User: The target is a Halomarina enzyme, 1-(5-phosphoribosyl)-5-[(5-phosphoribosylamino)methylideneamino] imidazole-4-carboxamide isomerase, or a domain of it: MFPTFEVVPAVDVQDGQVVQLVGGERGTGKRYGDPVEAAQRWVEAGARTLHLVDLDGAFEGERANADAIAAVVDAVDVPVQMGGGIRTAADARVLLDAGVDRVILGTAAVETPDIVADLSADYPEGVLVSLDAKGGEVVVSGWTEGTGLDPAEAAERYADLGAVGILFTDVDVEGQLEGVRTDPVRRLVEATSIPVVASGGVATLDDVRALRETGAAAVVVGTALYEGRFTLADAMDA

The starting design is a 75-residue minibinder: MTLREMVEEMKEVLERVKKNPNKENKTELRAVLFAAVFYLQRFEGADLSDEDEDLYEEALELMEEMYEVAKEVLQ

Predicted structure:
Amino acid sequence: MFPTFEVVPAVDVQDGQVVQLVGGERGTGKRYGDPVEAAQRWVEAGARTLHLVDLDGAFEGERANADAIAAVVDAVDVPVQMGGGIRTAADARVLLDAGVDRVILGTAAVETPDIVADLSADYPEGVLVSLDAKGGEVVVSGWTEGTGLDPAEAAERYADLGAVGILFTDVDVEGQLEGVRTDPVRRLVEATSIPVVASGGVATLDDVRALRETGAAAVVVGTALYEGRFTLADAMDA
Amino acid sequence: MTLREMVEEMKEVLERVKKNPNKENKTELRAVLFAAVFYLQRFEGADLSDEDEDLYEEALELMEEMYEVAKEVLQ
């Protein structure tokens, strides 16, 4: 899964539109238009993977995010990884067989770790575990609940269960364009043999370089790309 | 969207893609499957009326059939 370092554009979807939240808070952030157009633009710019998040989780009776995500999967030929509200192995299997290349499990993996092993047995390249950390501990339920789990220890456990990689989100810096913290990422890289994908806080090319230097296999970038702080091409060459 | 509306749409999309698995119908199958995965989560373990319980069971059966069709046509 990331044989060479990648910068992965985020296509976070809310109400059928690309949105980048401030600090992960609903009702914040800016809309950046149609998800399919954004996805195609990133692929044309050199993206080799797309990161999709359904920010609404379980839809409030609306299909807009599902339509958008399905349209992105249909429109691009690069791998798509998807998170947001995936609660069971059965649901994950549907997504994987319907064209999502990797599912991202956060709360579900914390609450029911066996879901990772069950899915990985049939989809050995299909499961990323998301470890979202706030104040040095894994948090769940949209970052509202602490777990007491150390991210590095959790990463080792999910690697043993068959996860193909760890997506690490530093909640303290997410969506703020204020820079990155490298020590938490380096700790995860050192704790596990599977790829670590870093997310959160990237504002400059120096931030991309710093995360690359931790040994992270990839970096998910959202707001900085949409705001034009740097191009995807420059970030990929950083 | 109500549970009844979701079930009706699942039936319609499933019938269309089975008759004609063209690009448009395959895209719609993918979209309805993604929508159903997340929509139906809210009914698992919920205290449902008799009507909604019957509709929920029907939706789960449709999901299984749509999923099997998707494995054949969305490769």

Where do they meet?

Advisor: The binder's second helix lies across a hydrophobic patch formed by target Ile69, Met82, Ile86, Val94, Leu95 and Val100, with Arg63, Asp74, Arg87, Asp91 and Asp97 around the rim. The third helix reaches the Asp97 side. All structures and binding outcomes here are computed predictions, not assay measurements.

User: Call the best design so far the parent, and take every swap to be in the binder. What do Lys23 to Arg and Phe38 to Tyr do?

Advisor: Computed binding holds about level, so the parent stays. Arg23 forms a salt bridge with target Asp74, which lysine only grazes. Tyr38 gains a hydrogen bond to the target's Gly84 backbone but leaves Ile86 and Leu95. Gains and losses may cancel.

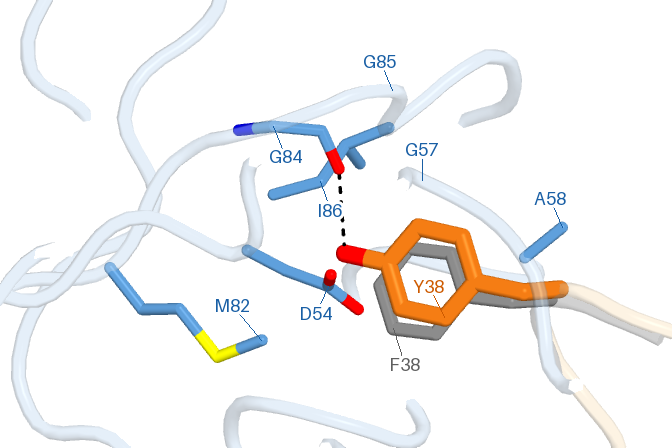
Phe38 to Tyr near target Met82, Gly84 and Ile86, with the old side chain gray, the new one orange and target residues blue. Throughout, dashed lines are the polar contacts of just the one model drawn; the text goes by what most predictions agree on, which may be fewer bonds.

User: What about Ala35 to Val, in the second helix?

Advisor: It is computed to be unfavorable and is dropped. Valine keeps alanine's contact with target Arg63 and adds Ala66, so lost contacts are not the explanation. Its branched side chain may suit the helix poorly.

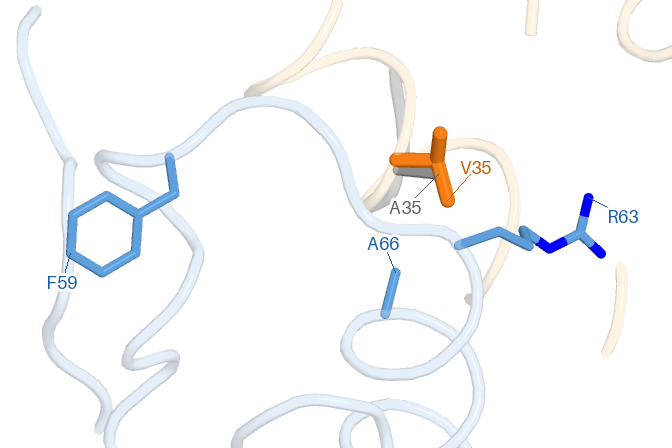
Ala35 to Val beside target Phe59, Arg63 and Ala66.

User: And Glu9 to Tyr with Ala70 to Val?

Advisor: Computed binding goes down, and the parent stands. Tyr9, in the first helix, touches target Arg63 but cannot replace glutamate's salt bridge, and binder Glu28 loses its bridge there too. Val70 settles against target Asp97 while binder Lys71 loses that contact. The missing charge pairs are a plausible cause.

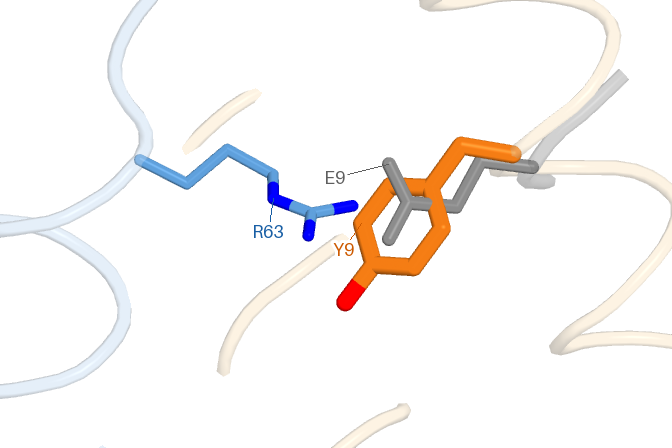
Glu9 to Tyr beside target Arg63.

User: Suppose Lys23 to Arg comes with Ala35 to Phe?

Advisor: Computed binding goes up, making this mutant the parent. Arg23 again pairs with target Asp74. Where alanine meets only target Arg63, Phe35 spreads across Ala58, Gly61, Glu62, Arg63 and Ala66. A flat ring probably covers this surface better than valine, though neither swap is tested alone.

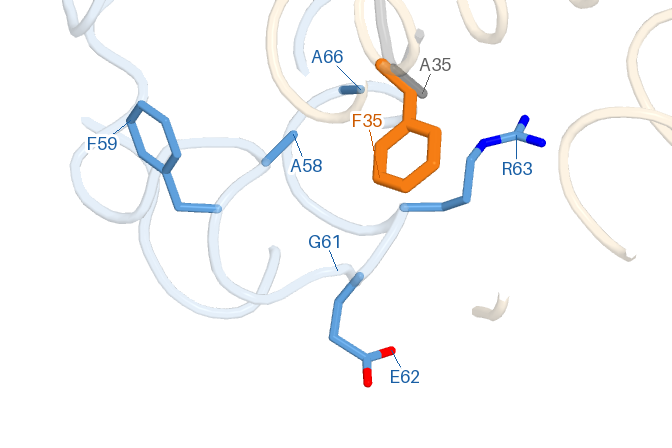
Ala35 to Phe among target Ala58, Gly61, Glu62, Arg63 and Ala66.

User: How do Glu28 to Gln and Arg30 to Ser fare?

Advisor: They are computed to be strongly unfavorable and are discarded. The mutant cannot be placed reliably, so its contacts are unknown. In the parent, Glu28 pairs with target Arg63, while Arg30 lies along target Ala70 and Val73, pairs with Asp74 and hydrogen-bonds to the Ala98 backbone. Serine is probably too short for that job.

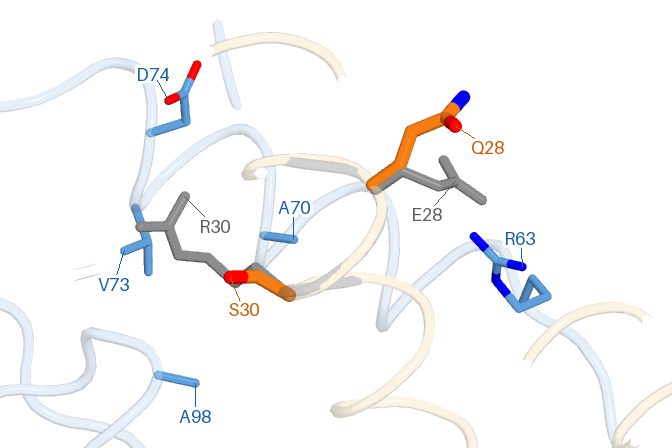
Arg30 to Ser and Glu28 to Gln, laid onto the parent's pose, near target Arg63, Asp74 and Ala98.

User: What happens with Gln41 to Leu and Lys71 to Gln?

Advisor: Computed binding goes down sharply, so neither is kept. Gln41 rests against target Arg87 and hydrogen-bonds to Asp91, whereas leucine hardly reaches either. Gln71 hydrogen-bonds to target Asp97 but lacks lysine's complementary charge. Both swaps could cost something on this charged rim.

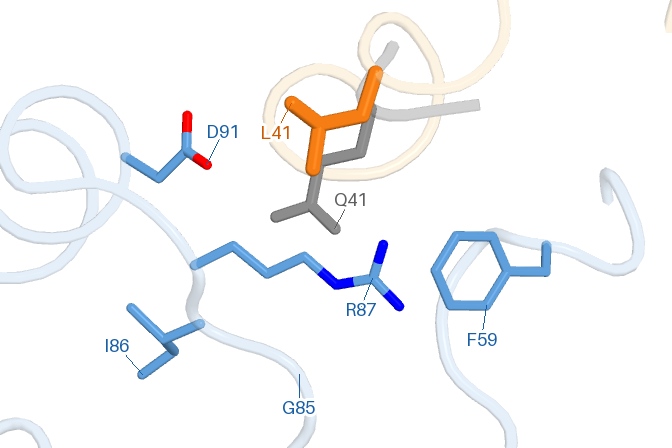
Gln41 to Leu near target Arg87 and Asp91.

User: And Phe38 to Glu with Gln41 to Arg?

Advisor: The pair is computed to be unfavorable, leaving the parent in place. Glu38 gives up the ring's contacts with target Met82, Ile86 and Leu95 and approaches the like-charged Asp54, which its hydrogen bond to the Ala58 backbone may not repay. Arg41 gains a salt bridge with target Asp91 but sits close to positive Arg87.

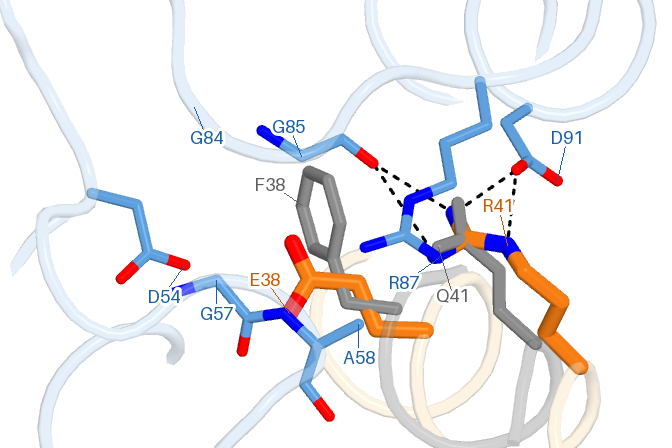
Phe38 to Glu and Gln41 to Arg near target Asp54, Ala58, Arg87 and Asp91.

User: What does Leu74 to Tyr do, late in the third helix?

Advisor: Computed binding goes down, and leucine stays. Both side chains touch target Ala98. Elsewhere, binder Met1 loses a backbone hydrogen bond to target Gly61, while binder Gln41 gains a bond to Arg87. These shifts offer no clear explanation.

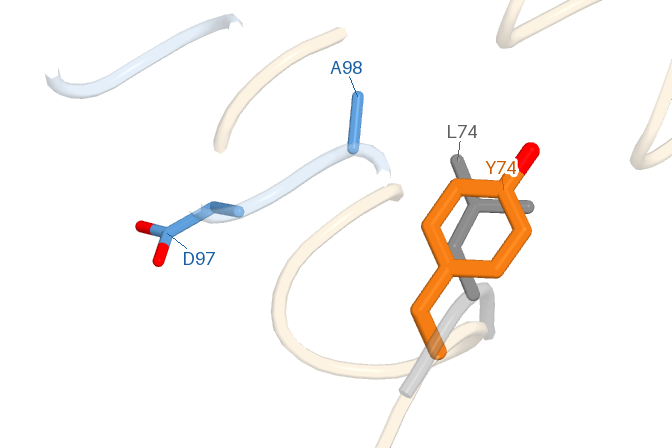
Leu74 to Tyr beside target Asp97 and Ala98.

User: How about Glu9 to Lys with Phe35 to Glu?

Advisor: This mutant is computed to be highly unfavorable and is set aside. Lys9 puts a positive charge beside target Arg63 in place of a salt bridge. Glu35 makes its own bridge to Arg63 but loses the ring's broad coverage, and binder Met1 and Tyr39 let go of target Gly61. The new charge pair apparently cannot offset all that.

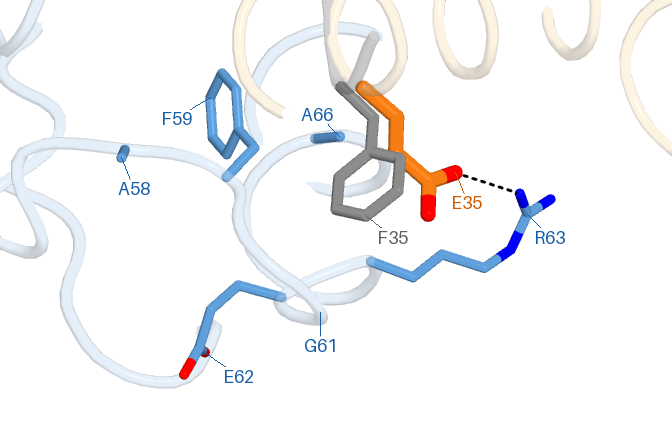
Phe35 to Glu near target Ala58, Gly61 and Arg63.

User: And Gln41 to Asp alone?

Advisor: Computed binding is essentially unchanged, so the parent remains. Aspartate forms a salt bridge with target Arg87, but trades glutamine's hydrogen bond to Asp91 for a nearby like charge. Between opposite charges, attraction and repulsion may balance.

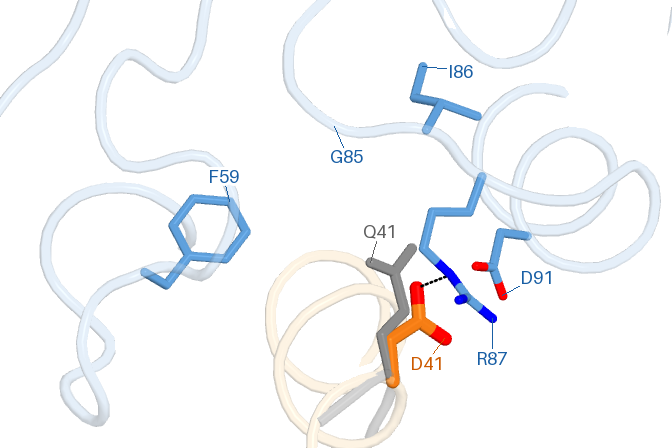
Gln41 to Asp near target Arg87 and Asp91.

User: What comes of Leu33 to Glu and Phe38 to Met?

Advisor: Computed binding goes down steeply, and both are rejected. No dependable pose emerges. In the parent, Leu33 covers target Val94, and Phe38 sits against Met82, Ile86 and Leu95. A charge on that greasy surface, the loss of a rigid ring, or both could be responsible.

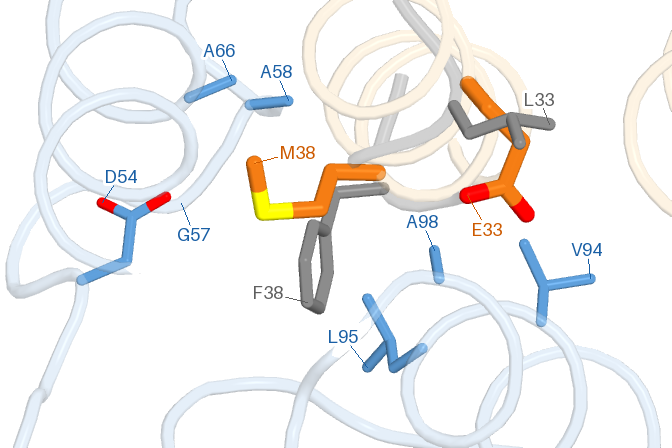
Phe38 to Met and Leu33 to Glu, laid onto the parent's pose, near target Ala58, Val94 and Leu95.

User: What about Asn20 to Asp with Met66 to Ala?

Advisor: They are computed to be favorable, and this mutant becomes the parent. Neither position, one in a loop and one in the third helix, touches the target consistently before or after. Binder Phe35 even loses contact with target Ala66, so the interface does not explain the gain.

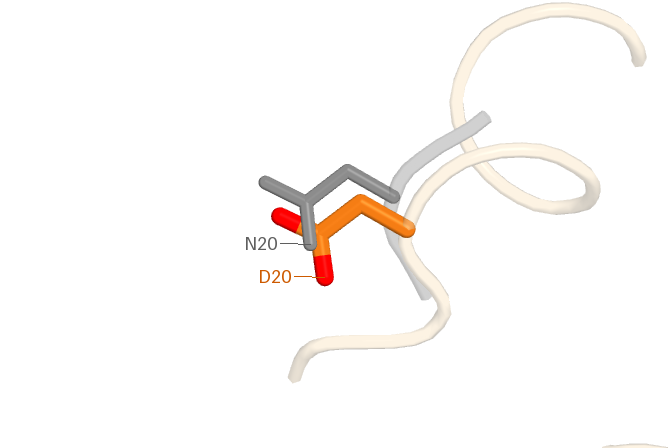
Asn20 to Asp, with no target residue close enough to draw.

User: And Phe34 to Val with Gln75 to Ile?

Advisor: Computed binding goes down a long way, so the parent is retained. Val34 keeps the ring's contacts with target Ala66, Ile69 and Leu95 but misses Ala70, Val73, Ala98 and Val100, probably leaving the patch underfilled. At the binder's tip, Ile75 touches target Asp97 but loses glutamine's hydrogen bonds to it.

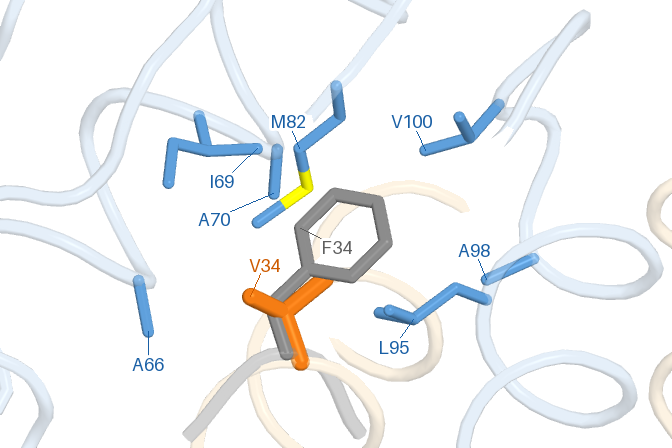
Phe34 to Val among target Ala66, Ile69, Leu95, Ala98 and Val100.

User: What does Glu28 to Asn do?

Advisor: It is computed to be roughly neutral and is not adopted. In this parent Glu28 has no lasting target contact, and asparagine makes none. That hints that Arg30 matters more in the earlier paired swap, though the parent and replacement differ.

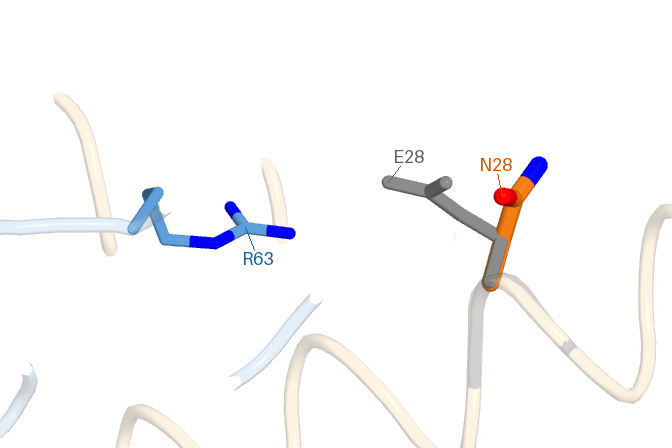
Glu28 to Asn near target Arg63.

User: How do Val37 to His and Phe38 to Thr turn out?

Advisor: Computed binding goes down heavily, and neither carries forward. His37 hydrogen-bonds to target Asp91 but loses valine's contact with Leu95. Thr38 touches only target Glu60, abandoning the ring's hydrophobic site. Binder Met1 and Phe35 also lose contacts, suggesting that the binder shifts.

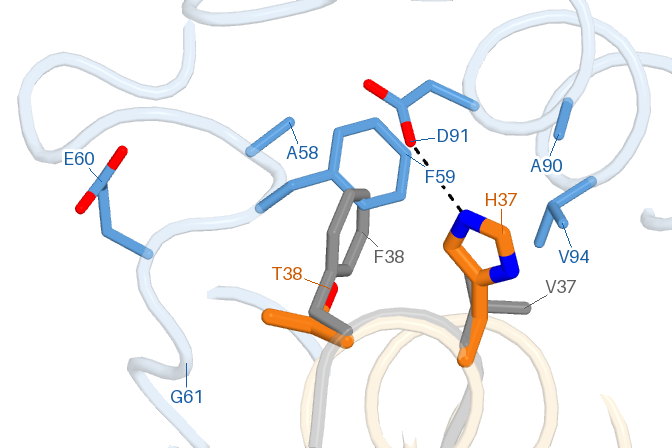
Phe38 to Thr and Val37 to His, with the parent laid onto the new pose, near target Glu60, Asp91 and Val94.

User: And Tyr67 to His, in the third helix?

Advisor: Computed binding goes up, and this mutant takes over as parent. Like tyrosine, histidine lies against target Arg93, Val94 and Asp97 and hydrogen-bonds to Asp97. The smaller ring may fit better, but the contacts do not show why.

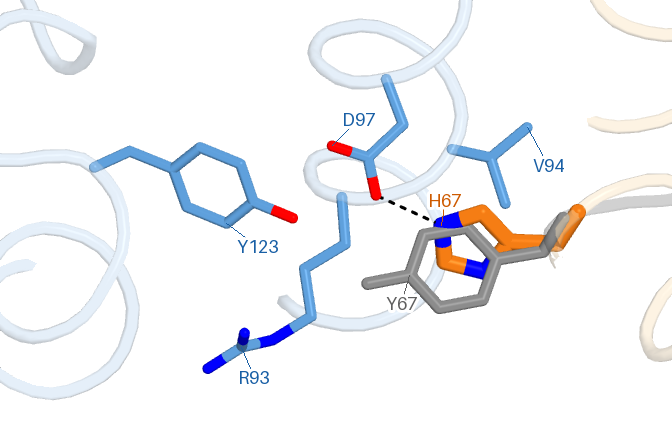
Tyr67 to His beside target Arg93, Val94 and Asp97.

User: Which design is best overall?

Advisor: That one, with computed binding far above the start. It carries Asn20 to Asp, Lys23 to Arg, Ala35 to Phe, Met66 to Ala and Tyr67 to His: MTLREMVEEMKEVLERVKKDPNRENKTELRAVLFFAVFYLQRFEGADLSDEDEDLYEEALELMEEAHEVAKEVLQ

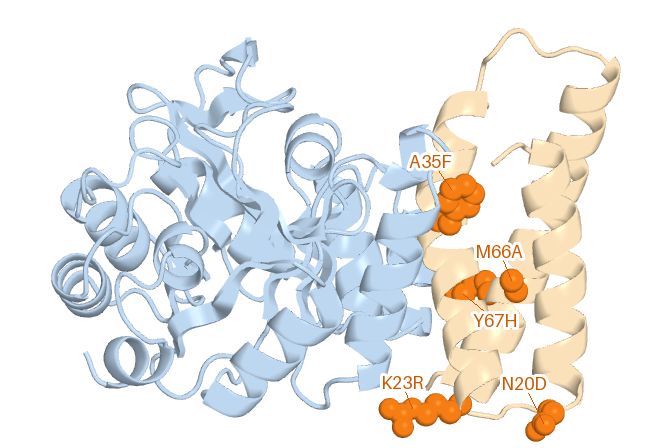
The final complex, with the target pale blue, the binder pale orange and side chains that differ from the start as orange spheres.

User: So what does this target want from a binder?

Advisor: The predictions favor a hydrophobic face on the second helix, with binder Phe34 and Phe38 filling the patch around target Leu95, Leu33 and Val37 covering Val94, and Phe35 lying over the stretch from Ala58 to Arg63. Tyrosine seems tolerable at 38.

At the rim, they favor binder Glu9 against target Arg63, Arg23 against Asp74, a long Arg30 reaching the Ala98 backbone, and glutamine or aspartate at 41 near Arg87. Binder His67, Lys71 and Gln75 give target Asp97 polar partners, and leucine beats tyrosine at 74.

They argue against shrinking or charging the hydrophobic face, valine at 35, a positive charge facing target Arg63, and stripping polar groups from the rim. Most of this comes from paired swaps, so individual contributions remain inferences.